# An antibody Fv against a BrnT family toxin

The binder covers a patch of beta strands, with neighbouring loops and helices, on a BrnT family toxin from the Rhizobium/Agrobacterium group. This surface mixes aromatic and aliphatic side chains with charged ones. Every structure and change in binding described here is a computer model's prediction, and none is measured.

Target sequence: MKITFDETKRAKTLRERQLDMAHLTIDFFEHATVFEARDDRFMAIGEFDGLAVTVIFKFLGTEAISVISFRRASRKERTWI

Starting antibody: VH: EVQLVESGGGLVQPGGSLRLSCAASGLIFSEYAMRWVRQAPGKGLEWVSLISSGGSAFYADSVKGRFIISRHNSKNILYLQMNSLRAEDTAVYFCARFDFETMKWVWGQGTAVTVSA VL: DIQLTQSPSFLSASVGDRVTITCRASQGVPLPLAWYQQKPGRAPKLLIYAASTLQSGVPSRFSGSGSGTVFTLTISSLQPEDFATYYCQQYSKIRITFGQGTKLEIK

Structure prediction before any mutation:
């Protein structure tokens, strides 16, 4: 499985939130709690570098995903780790 | 109230094909992923397939390559095209929907498929 | 895939008994765990979702608890209508899985 993202959004997320989409790994997604969400999106909630985080993503066929958003998990979302 | 109603089950010979339908009401169907789950006679529940709201499909290994999940969002219908049917596919087939906002599941009543010579 | 193992597989009990059914997961499942009741010839009926939240219309004698890898369904005072098979289901992954079931017989 390949992890993809928009480079402009990666740079903005790293600058504003100190979270780098390029550092997300398959291991993160394998250990995360994953829900289907609206508008063909999925949420992965898990631990990244000791932080509770939420990743919003889409599937690109059967072999890749596109990371759309990478942020700290909300208080409610932390209960799903 | 969300309601899911399956149809299209029946008796079919091994190697045959059958298409199941699930009519959905009481929801904005296009916003949700949908699933098929089956239960063989006297056995437990087995996930079969998921289709995302945008049409990405996922399958259990036991049906991959033989079954095709699809959806028609404007008609609020979920489909399961079952090809190359085997005796082990004999089961009641349920459609199901998860809502991530409420964390709740809704199930249909099921449609029976019998694969027998 | 997350494997769910229920214990016991079969349980015989009397009306009024307190009954506990356990679901063990092969890896952690924090909240996305559900319990179902299924009677012969019928669809599964949702009892508990999010590990411990009672579905509307389900009697308060049913309760769920647990986190991580171990979850329980409890019936505080067994009634004759509680004869059924009970299943746990995890939905913390896209590939949802179910326990093998616990058949509850009423003496």
């Amino acid at each position: 499985m390949k992890i993809t993202f928009d480079e402009t959004k990666r740079a903005k997320t790293l600058r504003e939130r100190q979270l780098d989409m390029a550092h997300l790994t398959i291991d993160f997604f394998e250990h995360a709690t994953v829900f289907e969400a609206r508008d063909d999106r999925f949420m992965a909630i898990g631990e990244f570098d000791g932080l509770a985080v939420t990743v919003i993503f889409k599937f690109l066929g059967t072999e890749a995903i596109s990371v759309i958003s990478f942020r700290r998990a909300s208080r409610k979302e932390r209960t799903w780790i | 109230e969300v309601q899911l109603v399956e149809s299209g089950g029946g008796l079919v010979q091994p190697g045959g094909s059958l298409r199941l339908s699930c009519a959905a009401s009481g929801l904005i169907f296009s916003e949700y992923a949908m699933r098929w789950v089956r239960q063989a006679p006297g056995k437990g529940l087995e996930w079969v397939s998921l289709i995302s709201s945008g049409g990405s499909a996922f399958y259990a290994d036991s049906v991959k390559g033989r079954f095709i999940i699809s959806r028609h969002n404007s008609k609020n219908i979920l489909y399961l095209q079952m090809n190359s049917l085997r005796a082990e596919d004999t089961a009641v087939y349920f459609c199901a929907r998860f809502d991530f906002e409420t964390m709740k599941w809704v199930w249909g009543q099921g449609t029976a498929v019998t694969v027998s010579a | 895939d997350i494997q769910l193992t229920q214990s016991p597989s079969f349980l015989s009990a009397s009306v009024g008994d307190r009954v506990t059914i356990t679901c063990r997961a092969s890896q952690g499942v924090p909240l996305p765990l559900a319990w179902y009741q299924q009677k012969p010839g019928r669809a599964p009926k949702l009892l508990i979702y999010a590990a411990s939240t009672l579905q509307s219309g389900v009697p308060s004698r049913f309760s769920g608890s647990g986190s991580g890898t171990v979850f329980t369904l409890t019936i505080s005072s067994l009634q004759p209508e509680d004869f059924a098979t009970y299943y746990c289901q995890q939905y913390s992954k896209i590939r949802i899985t179910f326990g093998q079931g616990t058949k509850l017989e009423i003496k």

Numbering runs sequentially along each chain rather than by an antibody scheme. Binder residues are marked heavy or light, and unmarked residues belong to the target. Each design is built from, and compared with, the best so far, called the incumbent.

## The light chain's third loop

What happens on changing light lysine 93 to tryptophan? Predicted affinity is far lower. The lysine hydrogen-bonds to the backbone of Glu30 and Ala32, and a rigid indole may be unable to copy that flexible reach. The model cannot place this design reliably, so its contacts are unknown.

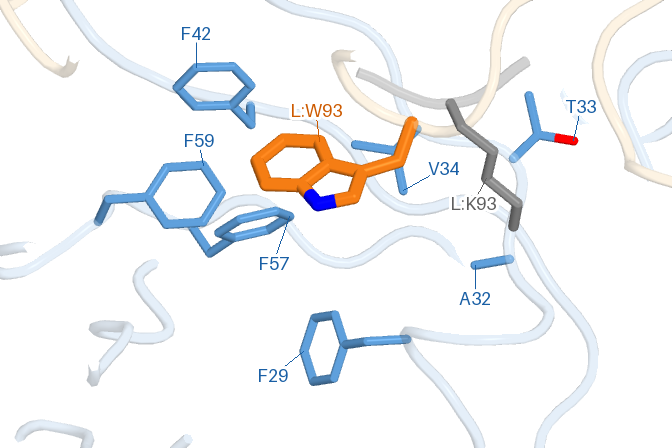
Light lysine 93 to tryptophan, overlaid on the earlier pose near Ala32, Thr33 and Val34, with the old side chain gray, the new one orange and target residues blue. Only one of the repeated predictions is pictured each time, with dashes for its possible hydrogen bonds; the description keeps to bonds found in a majority of the models.

Does changing light isoleucine 94 to leucine, its isomer, matter? This design outperforms the start in silico and becomes the incumbent. The isoleucine rests against Val34, Phe42 and Phe59, and the leucine keeps these neighbours while adding Phe35. Branching farther from the backbone probably suits the shape of this hydrophobic patch.

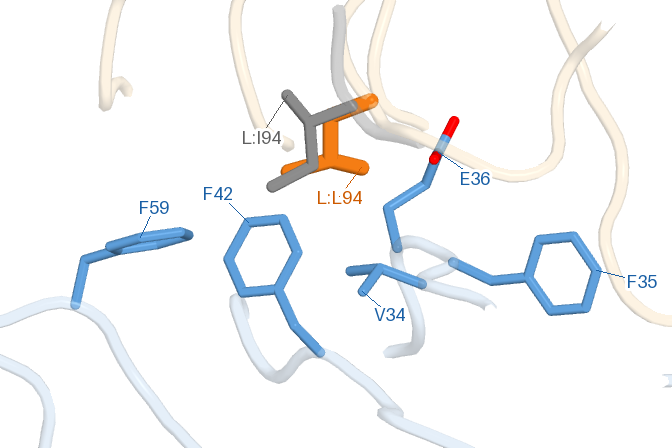
Light isoleucine 94 to leucine, with Val34, Phe35, Phe42 and Phe59.

## The heavy chain's second and third loops

What comes of changing heavy serine 53 to alanine? Predicted affinity is about the same, and the incumbent stays. A hydrogen bond to the backbone of Asp40 gives way to contact with Asp39. The hydroxyl seems dispensable, perhaps because water can serve this polar loop equally well.

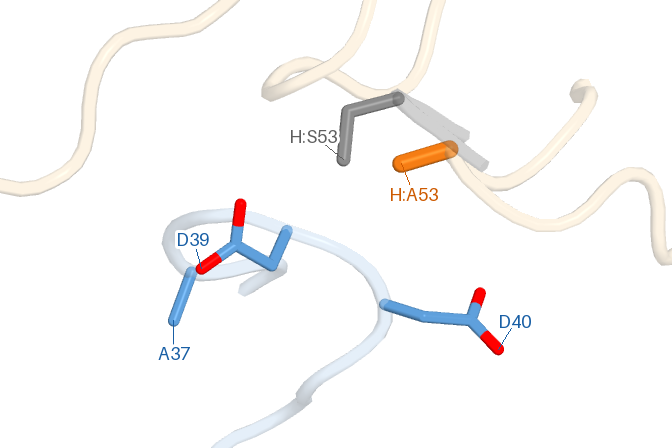
Heavy serine 53 to alanine, with Ala37, Asp39 and Asp40.

How does changing heavy phenylalanine 100 to leucine fare? Predicted affinity is higher, and the replacement is carried forward. In the incumbent, the ring touches Ala37 and Met43, whereas the leucine lies against Phe35 and Trp80. A smaller, more flexible hydrophobic side chain may settle more easily beside these aromatics.

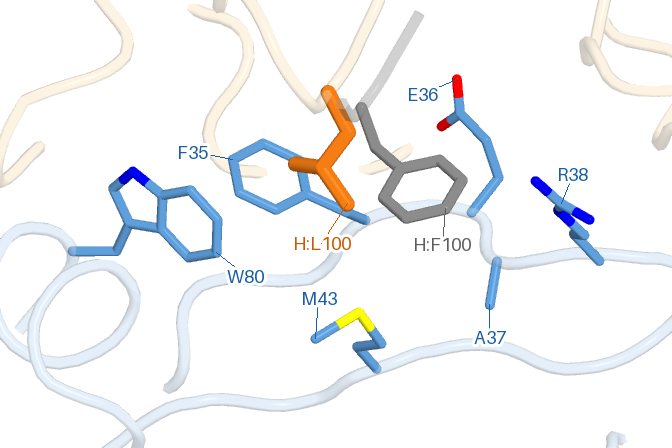
Heavy phenylalanine 100 to leucine, with Phe35, Ala37, Met43 and Trp80.

What if heavy serine 53 to alanine is paired with heavy serine 56 to isoleucine? The pair outperforms the incumbent in silico, and both are kept. Heavy Ser56 hydrogen-bonds to Asp40, while the isoleucine offers a nonpolar surface to Phe59, Gly61 and Thr62. Heavy Ser53, here bonded to the backbone of Asp39, gives way to an alanine that touches Asp40 and, like heavy Gly54, bonds to it through its own backbone. Heavy Glu31 loses its salt bridge with Arg38 and ends up near the like-charged Asp39. The alanine's earlier neutral result hints that the isoleucine matters more, but that background differs and the isoleucine is not tested alone.

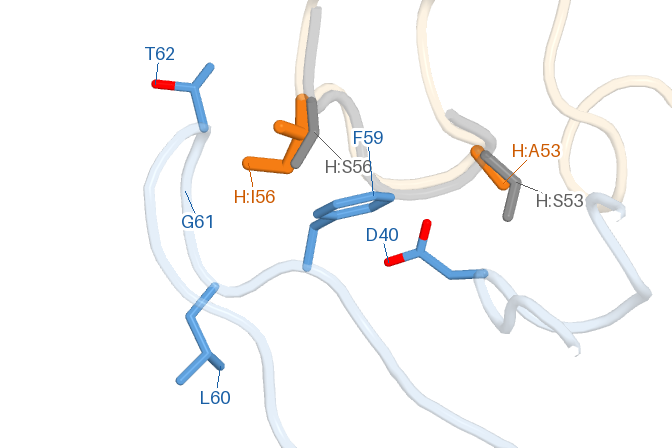
Heavy serine 53 to alanine and heavy serine 56 to isoleucine, with the old binder overlaid on the new pose beside Asp40, Phe59, Gly61 and Thr62.

## Around the target's Glu36 and Trp80

What follows from changing heavy arginine 35 to glutamine and heavy serine 52 to aspartate? Predicted affinity is much lower. The arginine forms a salt bridge with Glu36, and the serine bonds to Asp40 and touches Phe42. No trustworthy pose emerges for the new design. Removing a positive charge and adding a negative one beside these acidic residues could each hurt, and their effects cannot be separated.

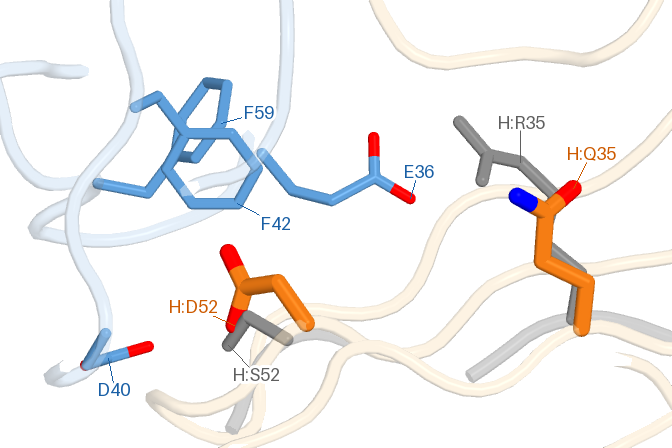
Heavy arginine 35 to glutamine and heavy serine 52 to aspartate, overlaid on the earlier pose near Glu36, Asp40 and Phe42.

And changing heavy arginine 35 to histidine, with heavy phenylalanine 58 to alanine? This design underperforms in silico by a wide margin. The salt bridge with Glu36 becomes a hydrogen bond from a shorter, usually neutral side chain. The alanine also gives up the ring's contact with Phe59 and Thr62. Either loss could be responsible.

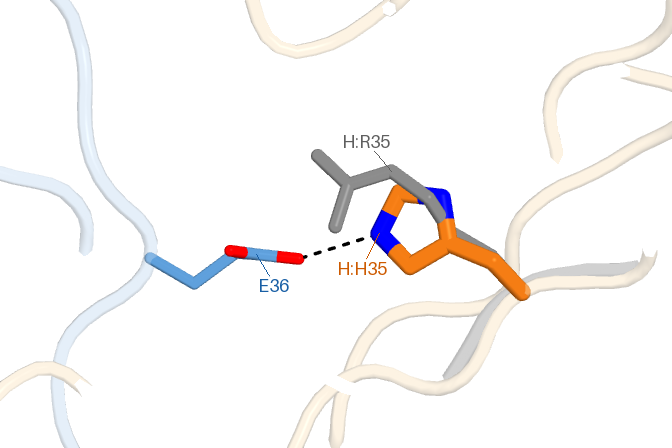
Heavy arginine 35 to histidine, with Glu36.

Does changing light leucine 31 to isoleucine make a difference? Predicted affinity is essentially unchanged, so the leucine stays. Contact shifts from Trp80 to the adjacent Thr79, apparently an even exchange along this helix.

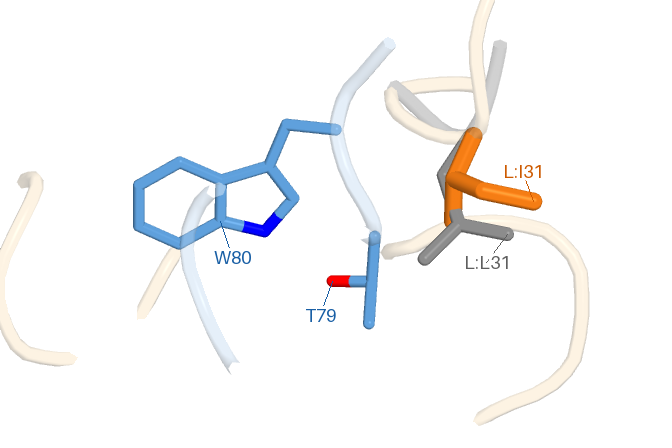
Light leucine 31 to isoleucine, with Thr79 and Trp80.

What about heavy phenylalanine 98 to isoleucine? Predicted affinity is far lower. The ring lies against Phe35 and Glu36, but the isoleucine only grazes Glu36, and heavy Ala53 loses its hold on Asp40. Hydrophobicity alone seems insufficient here without the ring's breadth.

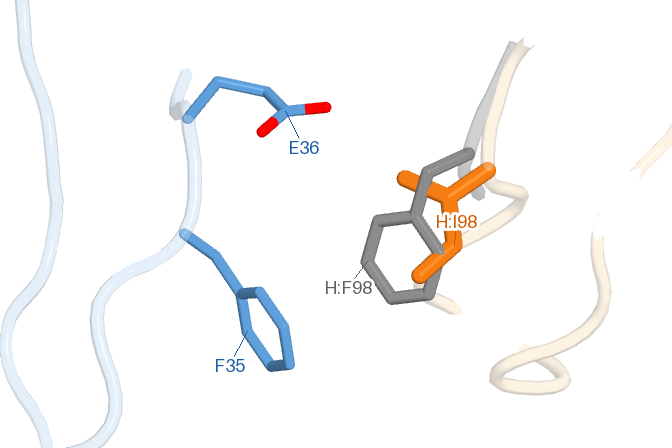
Heavy phenylalanine 98 to isoleucine, with the old binder overlaid on the new pose beside Phe35 and Glu36.

How does the same position take heavy phenylalanine 98 to tyrosine? The design underperforms in silico, though less severely than with isoleucine. The ring still meets Phe35 and Glu36, but heavy Met103 loses contact with Phe35. The added hydroxyl may disturb close packing, which suggests that the site prefers a plain aromatic ring.

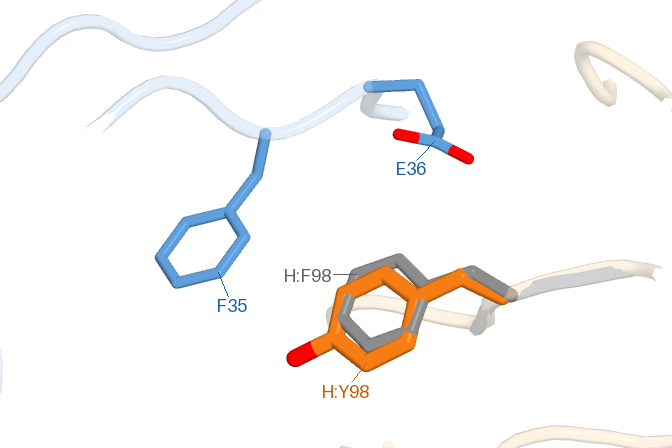
Heavy phenylalanine 98 to tyrosine, with Phe35 and Glu36.

What does changing heavy leucine 100 to lysine do? Predicted affinity is lower. The leucine by now nestles among Phe35, Ala37, Met43 and Trp80, while the lysine touches just Glu36 and Ala37. Heavy Arg35 also loses its salt bridge with Glu36. A charged side chain probably suits this nonpolar hollow poorly, even with an acid nearby.

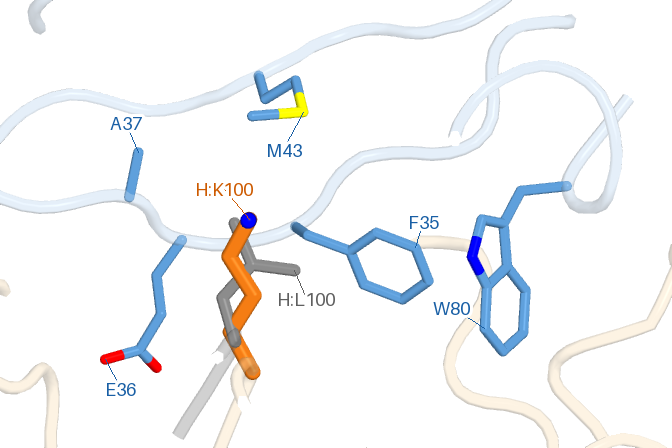
Heavy leucine 100 to lysine, with Phe35, Glu36, Ala37, Met43 and Trp80.

## The heavy chain's first loop and the interface edges

What results from changing heavy alanine 33 to tyrosine and light serine 92 to histidine? The design greatly underperforms in silico. The alanine touches only Glu36, whereas the tyrosine also reaches Ala37, Asp40 and Phe42 and bonds to the backbone of Ala37, Asp40 and Arg41. The histidine keeps the serine's backbone bond with Val34 and adds a hydrogen bond to Thr33. Yet heavy Ser52 leaves Phe42, and heavy Ala53 loses its bond to Asp40. The added bulk may displace neighbours, though neither replacement can be singled out.

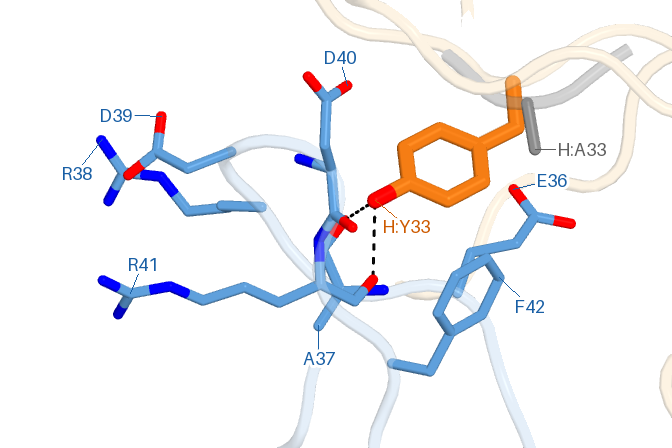
Heavy alanine 33 to tyrosine, with Glu36, Ala37, Asp40, Arg41 and Phe42.

And heavy alanine 33 to serine, on its own? Predicted affinity is again far lower. The serine hydrogen-bonds to Glu36 where the alanine simply rests against it, but heavy Leu100 loses Met43 and Trp80, and light Leu94 loses Phe35. Even a hydroxyl may be enough to shift the packing, although the contacts do not fully explain so large a drop.

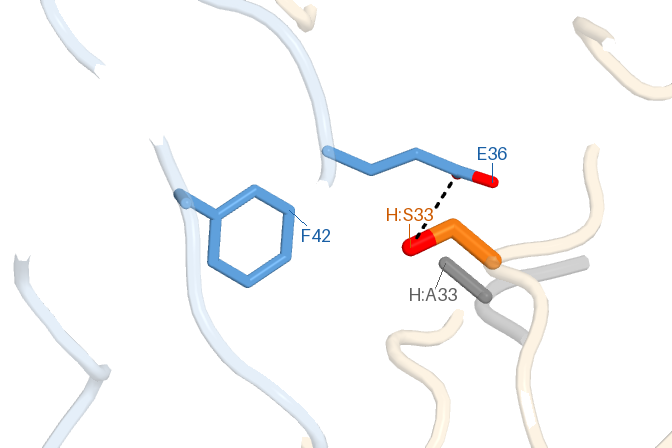
Heavy alanine 33 to serine, with Glu36 and Phe42.

What is the effect of changing light leucine 31 to tyrosine? The design roughly matches the incumbent in silico and is not adopted. Both side chains lean on Trp80, and heavy Tyr32 gains contact with Arg38. Given the isoleucine result, this position seems tolerant of varied hydrophobic shapes.

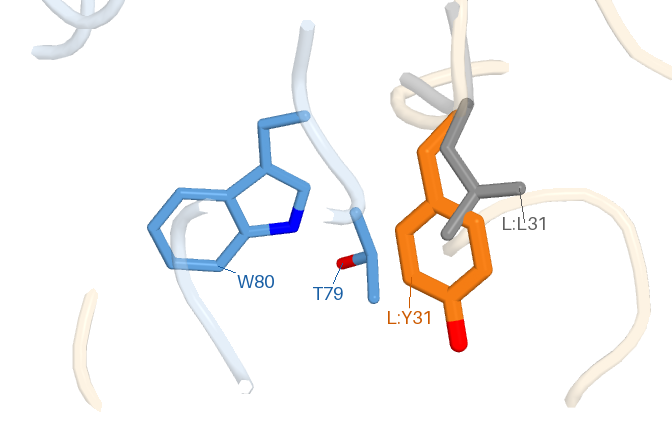
Light leucine 31 to tyrosine, with Thr79 and Trp80.

How do heavy alanine 57 to leucine and light proline 30 to lysine fare together? Predicted affinity is lower. The alanine only brushes Thr62, the leucine finds no lasting partner, and neighbouring heavy Phe58 loses Thr62. The proline touches Trp80 and Ile81, while the lysine leaves Trp80 but stays against Ile81 and bonds to its backbone. Heavy Glu31 regains its salt bridge with Arg38, so the lost packing may outweigh the polar gains, with either replacement a possible cause.

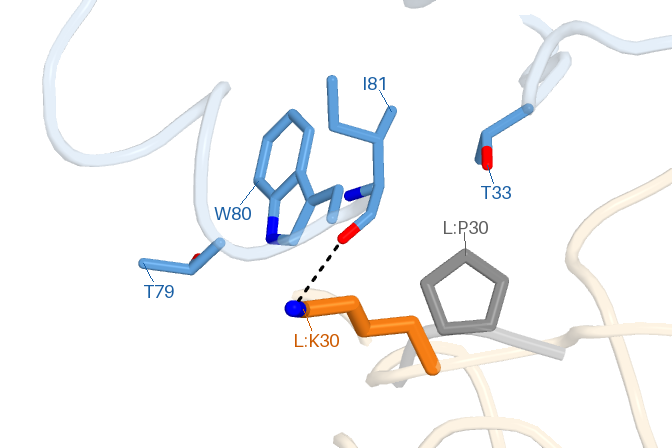
Light proline 30 to lysine, with Thr79, Trp80 and Ile81.

## The interface as a whole

The best design combines light isoleucine 94 to leucine, heavy phenylalanine 100 to leucine, heavy serine 53 to alanine and heavy serine 56 to isoleucine. Its predicted affinity is far higher than the start's, and its interface is modelled with confidence.

Final antibody: VH: EVQLVESGGGLVQPGGSLRLSCAASGLIFSEYAMRWVRQAPGKGLEWVSLISAGGIAFYADSVKGRFIISRHNSKNILYLQMNSLRAEDTAVYFCARFDLETMKWVWGQGTAVTVSA VL: DIQLTQSPSFLSASVGDRVTITCRASQGVPLPLAWYQQKPGRAPKLLIYAASTLQSGVPSRFSGSGSGTVFTLTISSLQPEDFATYYCQQYSKLRITFGQGTKLEIK

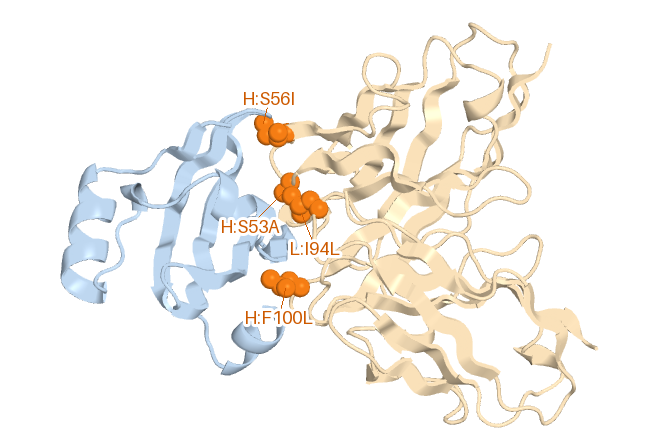
The whole final complex, with the target pale blue, the binder pale orange and side chains that differ from the start as orange spheres.

The predictions favor well-fitted nonpolar packing around the target's Phe35, with phenylalanine at heavy 98 and leucines at heavy 100 and light 94. Near Phe59 and Thr62, they favor keeping heavy Ile56 and Phe58, though neither is tested alone. At Glu36, they favor a small alanine at heavy 33 and, on evidence from paired replacements, arginine at heavy 35. Light Lys93 is worth keeping for its backbone hydrogen bonds, while heavy 53 accepts serine or alanine and light 31 accepts several hydrophobic side chains.

The predictions argue against tryptophan at light 93, isoleucine or tyrosine at heavy 98, lysine at heavy 100, serine at heavy 33 and, less certainly, an acid facing Asp40. On this surface, they repeatedly favor preserving the existing packing over adding hydrogen bonds at its expense.